Mutational analysis of a minibinder against a BlaI/MecI/CopY family regulator

The target is a BlaI/MecI/CopY family transcriptional regulator from Bacillota.

Target sequence: MSTPKVFESEYRFCLILWDHEPIKSRDLAQLCAEQLGWKVTTTYTVIKRLSERGVIKNENTIVSSLVSKEA

Starting minibinder sequence: SLAEEYKDEIWTMLEFIIFKLEDAEGGDRSALEELEFLLEPLYNKAKEFGEFKLAKAAQELIYAARKGDIPREAAEAFEDAAEEFFAANQ

Predicted starting complex, target first:
């Protein structure tokens, strides 16, 4: 799988999500802070943007992917 | 504890506000209305429990949302205050 540098942070986020989904958004934000060094606000912004692009869904604070790791 | 319950409530309020902030900055009327609706209870709870930096940033953002224009500076101040809250409550 090839990931352009401009999308590397989103891919690293997705790797964490794939390993833990379904997961509460707050818990996902904590994991991203621990593993990626992200601000909590950054994680929520990424969740919002990826949800709009159809890559993930956020239902009642429960986050899961809509795109498999193999894709 | 009861004293810790407000922190969980504020955390959840902040999450929903951040989800709407980008669209509101873009001028989406539905997002602006929802942002104001979400910010008022945050402001009240933050002020009640002494989260004054967050309360001040929320108040400025409410004012901007009512005018229909979110300046970048107001959004950034709110995000900074929110991040300070998150960092203190991890």
């Amino acid at each position: 799988m090839s990931t352009p540098k401009v999308f590397e942070s989103e891919y690293r986020f997705c790797l964490i999500l794939w390993d833990h989904e379904p997961i509460k958004s707050r818990d996902l934000a904590q994991l991203c802070a621990e593993q990626l060094g992200w601000k909590v606000t950054t994680t929520y912004t990424v969740i919002k943007r990826l949800s709009e692009r159809g890559v993930i869904k956020n239902e009642n604070t429960i986050v899961s992917s809509l795109v498999s790791k193999e894709a | 504890s009861l004293a810790e319950e407000y922190k969980d409530e504020i955390w959840t309020m902040l999450e929903f506000i951040i989800f709407k902030l980008e669209d509101a900055e873009g001028g989406d009327r539905s997002a602006l209305e929802e942002l104001e609706f979400l910010l008022e209870p945050l402001y009240n709870k933050a002020k009640e429990f002494g989260e004054f930096k967050l309360a001040k940033a929320a108040q400025e953002l409410i004012y901007a949302a009512r005018k229909g224009d979110i300046p970048r500076e107001a959004a950034e101040a709110f995000e900074d205050a929110a991040e300070e809250f998150f960092a203190a409550n991890q």

All structures and binding effects described here are computational predictions, with no experimental measurement behind them.

1. E83→S, in binder helix 4, is predicted to impair binding. The glutamate lies against the target's K39 and hydrogen-bonds to the backbone of V40 and T41, as well as to the T41 side chain. Serine keeps only the last of these, probably because a short hydroxyl cannot replace a carboxylate that accepts several bonds. The starting design remains the template.

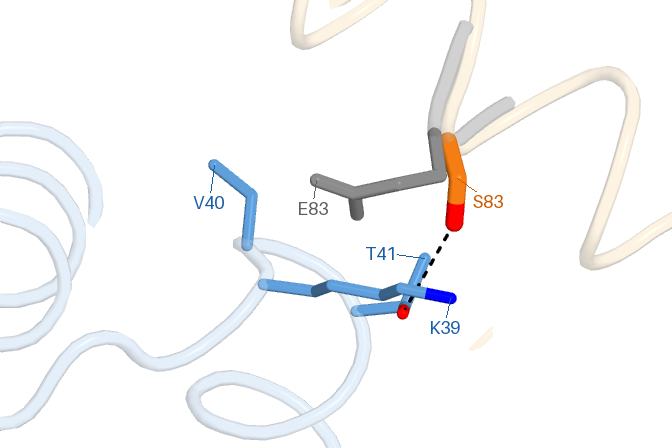
E83→S beside target K39, V40 and T41, with the old side chain in gray, the new one in orange and target residues in blue. Throughout, dashed lines are the polar contacts of just the one model drawn; only those that persist from model to model count as bonds in the text.

2. As a result of E79→S, predicted affinity is neither gained nor lost. Both side chains merely graze the target's T41, so this helix 4 position appears to need neither length nor charge here. The template is unchanged.

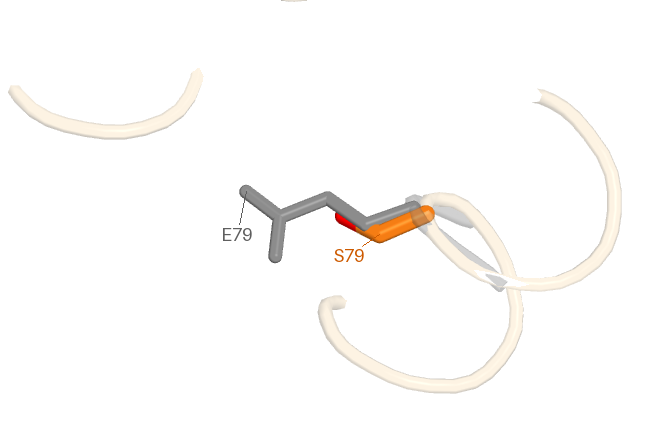
E79→S, with no target residue near enough to be drawn.

3. For A82→E, the model expects binding to fall sharply, and the mutation is discarded. Like alanine, glutamate hardly reaches the target's T41, yet the binder's neighboring E83 loses its hydrogen bond to the T41 backbone. A larger, charged residue may disturb the seating of helix 4.

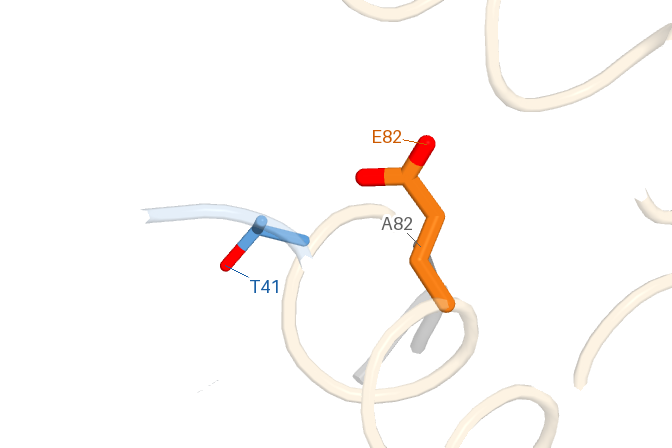
A82→E beside target T41.

4. The consequence of W11→M, in binder helix 1, is greatly weakened binding in the prediction. Tryptophan rests against the target's R26 and V40 and hydrogen-bonds to Y44. Methionine, lacking both the broad ring and its NH donor, retains only R26. The binder's E83 gains contact with V40, without evident compensation, and the template keeps W11.

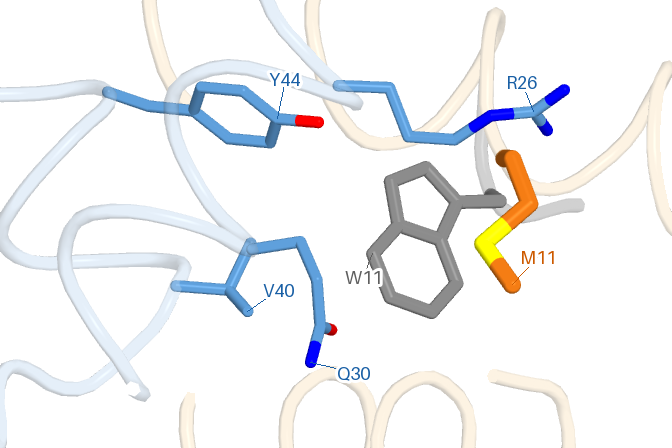
W11→M with target R26, Q30, V40 and Y44.

5. With F16→I, the modelled complex seems more loosely bound, so F16 stays. This helix 1 phenylalanine touches T61 in a target loop, whereas isoleucine makes no persistent contact; the binder's E83 again picks up V40. Either the lost contact or the poorer fit of a β-branched residue in a helix could be responsible, and this variant alone cannot separate them.

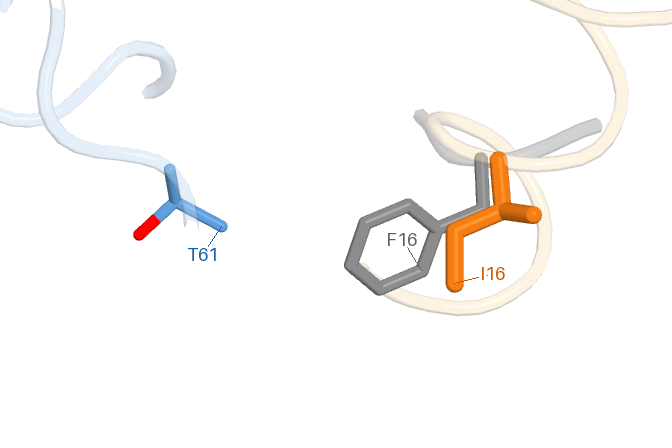
F16→I beside target T61.

6. Judged against the template, F86→D confers greatly diminished predicted binding and is rejected. From helix 4, phenylalanine covers the target's V40, T41 and Y44. With aspartate the binder cannot be placed reliably, so no new contacts can be described. A charge is probably costly to bury against this largely nonpolar patch.

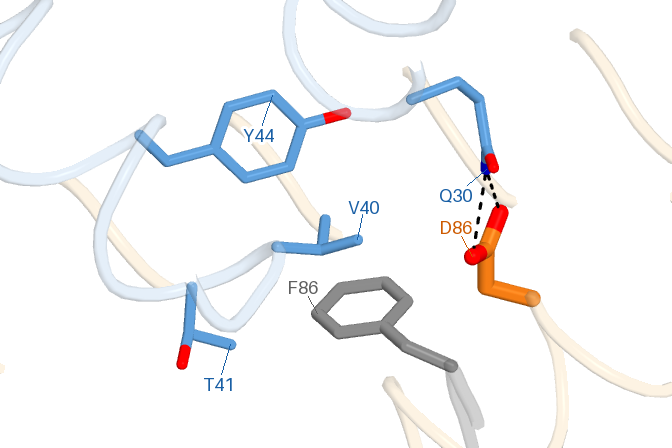
F86→D with target Q30, V40, T41 and Y44.

7. F86→V is predicted to impair binding severely. Valine reaches only the target's V40, and the binder's E83 loses its bond to the T41 side chain. New contacts from binder W11 to target Q30, E15 to N58 and E83 to V40 do not make up the difference. Hydrophobicity alone thus seems insufficient without the ring's breadth, and F86 is retained.

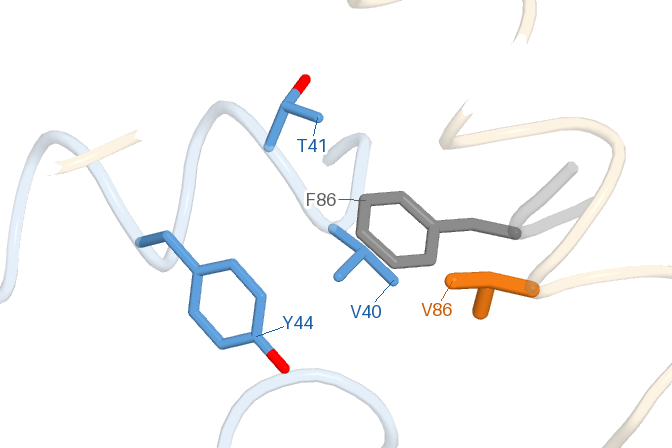
F86→V with target V40, T41 and Y44.

8. As a result of E15→R, predicted affinity is lost, and the template stands. In helix 1, glutamate hydrogen-bonds to the target's S25 and lies along Y44. Arginine preserves the Y44 contact but not the bond, while binder E83 gains V40. The site seems to prefer an acceptor, and a positive charge may also suit this basic target surface poorly.

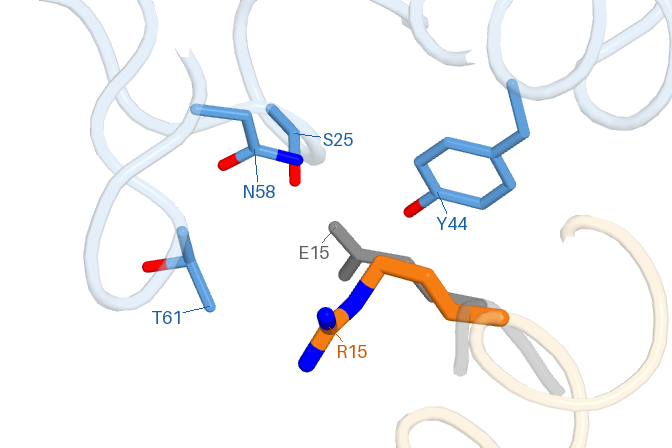
E15→R with target S25, Y44, N58 and T61.

9. For D8→W, the model expects binding to fall steeply. This helix 1 aspartate forms a salt bridge with the target's R26. Tryptophan still lies against the arginine but offers no countercharge, which suggests that the pairing matters more than contact alone. D8 is kept.

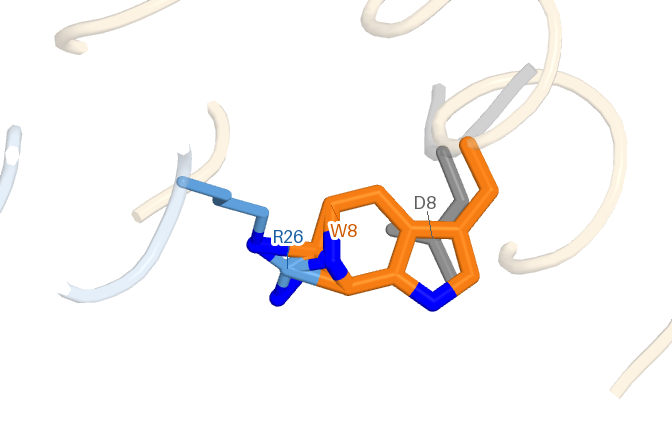
D8→W beside target R26.

10. The predicted consequence of A82→N is much weaker binding, so it is not adopted. Asparagine presses on the target's T41, which alanine only brushes, and binder E15, E79 and E83 gain contacts with N58, T41 and V40, respectively. However, binder W11 loses V40 and its bond to Y44, and F86 loses T41. Taken with A82→E, this suggests that extra bulk here displaces more valuable interactions.

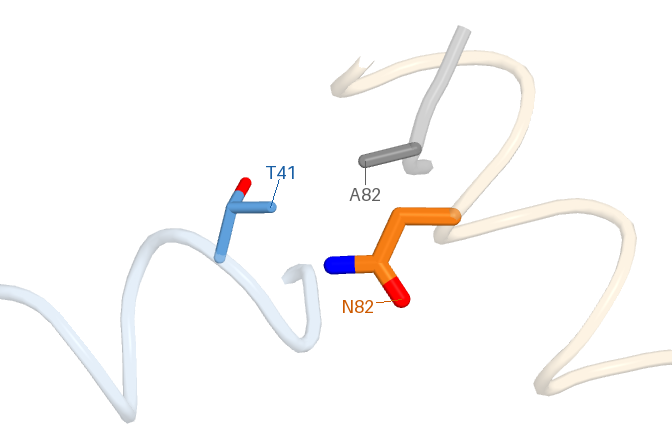
A82→N beside target T41.

11. With W11→Y, the modelled complex seems far more loosely bound, and tryptophan stays. Like methionine, tyrosine keeps the target's R26 but loses V40 and the bond to Y44, while binder E83 gains V40. An aromatic ring with a donor is apparently not enough; the size of the indole and the placement of its NH may both matter.

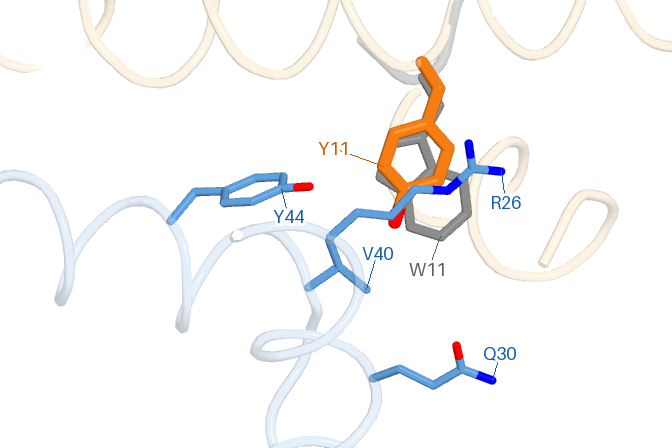
W11→Y with target R26, Q30, V40 and Y44.

12. Relative to the template, F16→W confers no appreciable change in predicted binding and is not taken forward. Tryptophan gives up the contact with target T61, and binder E83 gains V40, just as with isoleucine. Losing T61 therefore does not by itself explain the isoleucine result.

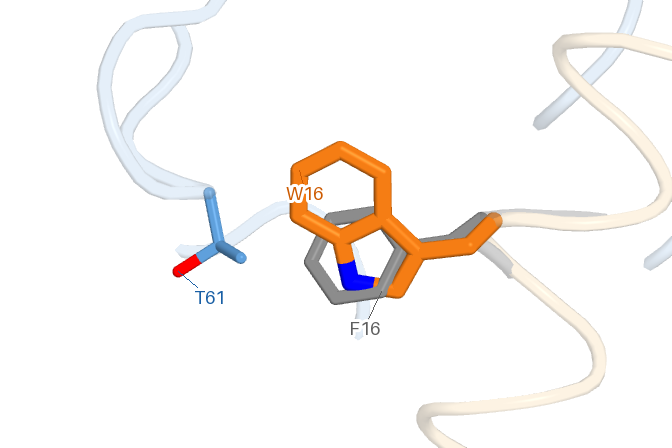
F16→W beside target T61.

13. E83→D is predicted to improve binding, and this variant becomes the template. Aspartate preserves the contact with target K39 and the hydrogen bonds to V40 and T41, and now also sits snugly against T41. Backbone NH groups near the start of a helix are good partners for a carboxylate, and the shorter side chain may engage them with less loss of flexibility.

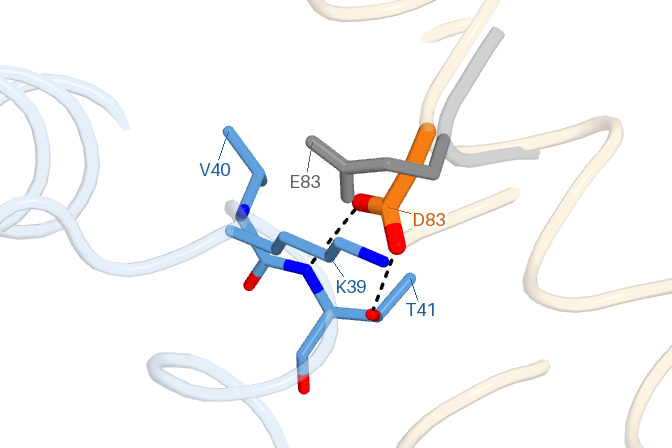
E83→D with target K39, V40 and T41.

14. As a result of F19→Y, predicted affinity is gained, and the mutation joins D83 in the template. In the preceding template, this helix 1 phenylalanine rests on the target's Y44 and I47. Tyrosine keeps both, also contacts K48, and hydrogen-bonds to N58 on a target strand. The hydroxyl appears to add a polar anchor without sacrificing the ring's fit.

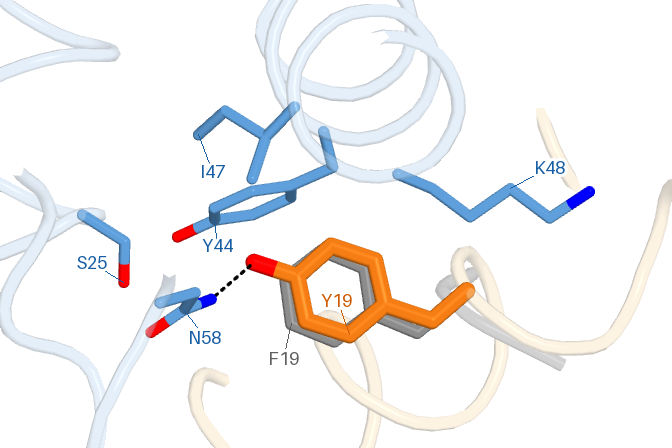
F19→Y with target S25, Y44, I47, K48 and N58.

15. For D83→T, the model expects binding to fall sharply, so D83 stays. Threonine loses all of aspartate's hydrogen bonds and only skims the target's V40, T41 and Y44. The effect spreads, as binder Y19 loses I47 and K48, and E79 loses T41. Together with serine, this suggests that a hydroxyl cannot hold the site as a carboxylate does.

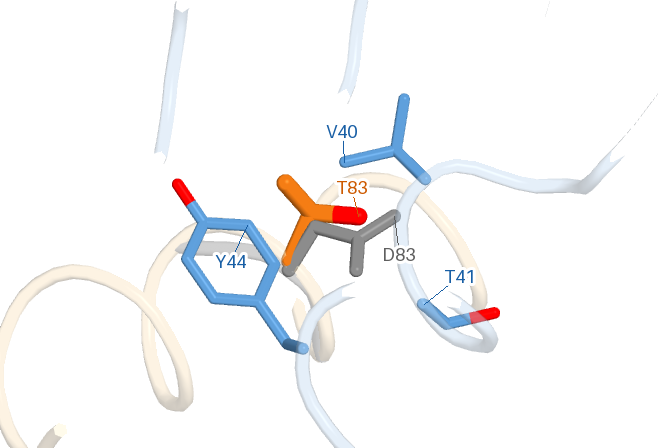
D83→T with target V40, T41 and Y44, the old binder being superposed on the new pose.

16. The predicted consequence of L14→I is preserved binding. Neither residue makes lasting contact with the target from this helix 1 position, and the exchange conserves size and hydrophobicity. The template keeps leucine.

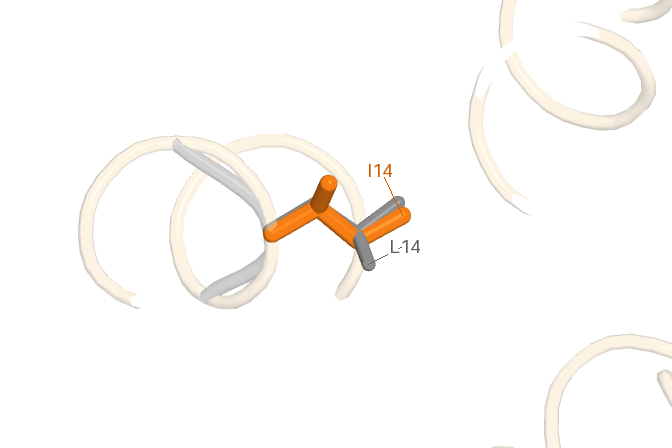
L14→I, with no target residue close enough to be shown.

17. With L38→M, the modelled complex seems just as tightly bound, and the template is unchanged. Neither side chain engages the target from binder helix 2. Elsewhere, binder E22 loses its salt bridge to target K48 but settles against K48 and R49, with no apparent net cost.

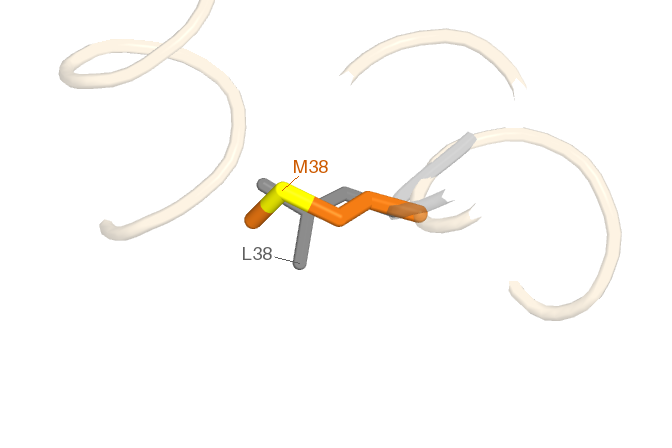
L38→M, with no target residue within drawing range.

18. Judged against the template, F16→Q confers essentially no change in predicted binding and is not adopted. Phenylalanine now only grazes the target's T61, and glutamine has no stable contact. Since both glutamine and tryptophan are tolerated, the isoleucine penalty may reflect β-branching, although the contacts do not establish this.

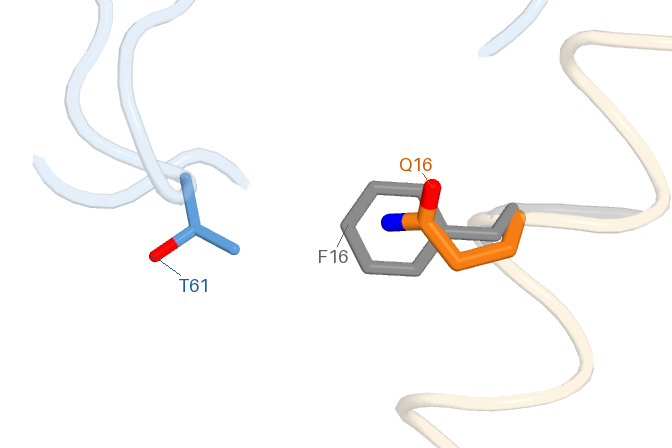
F16→Q beside target T61.

The best design overall carries F19→Y/E83→D. It is predicted to bind far better than the starting design, and its interface is modelled with confidence.

Final minibinder sequence: SLAEEYKDEIWTMLEFIIYKLEDAEGGDRSALEELEFLLEPLYNKAKEFGEFKLAKAAQELIYAARKGDIPREAAEAFEDAADEFFAANQ

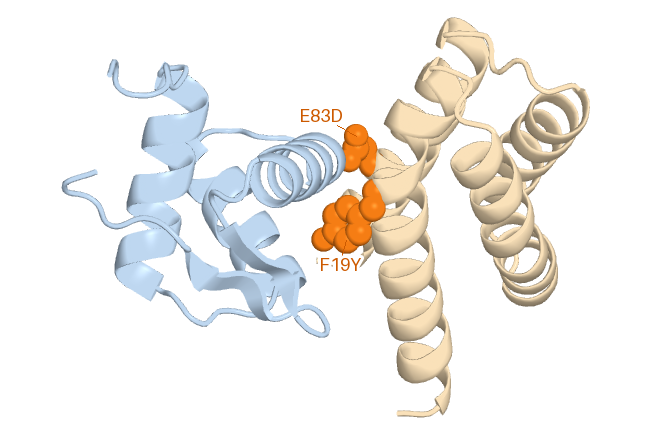
The final complex, with the target in pale blue, the binder in pale orange and side chains that differ from the starting design as orange spheres.

The predictions favor a binder that surrounds the target's V40, T41 and Y44 with large aromatic residues and polar anchors from helices 1 and 4. On helix 4, binder position 83 calls for a carboxylate, preferably aspartate, bonded to V40 and T41. Position 86 does best with phenylalanine across the adjoining patch, and position 82 with a small alanine. On helix 1, the favored residues are tryptophan at 11, resting on R26 and bonded to Y44, and tyrosine at 19, covering Y44, I47 and K48 while reaching N58.

Acidic binder residues complete the modelled interface, with D8 pairing with target R26 and E15 bonding to S25. Binder I18 against T41 and Y44, E22 paired with K48 and R49, and D23 paired with K48 also take part, as does the N89 backbone bonded to R26. These remain untested by mutation, and D23 lies near the like-charged target E52.

Binder positions 14, 38 and 79 tolerate the substitutions tried, and 16 accepts tryptophan or glutamine. The predictions argue against smaller side chains at 11 or 86, larger ones at 82, hydroxyl residues at 83, isoleucine at 16, and removal of the negative charge at 8 or its reversal at 15.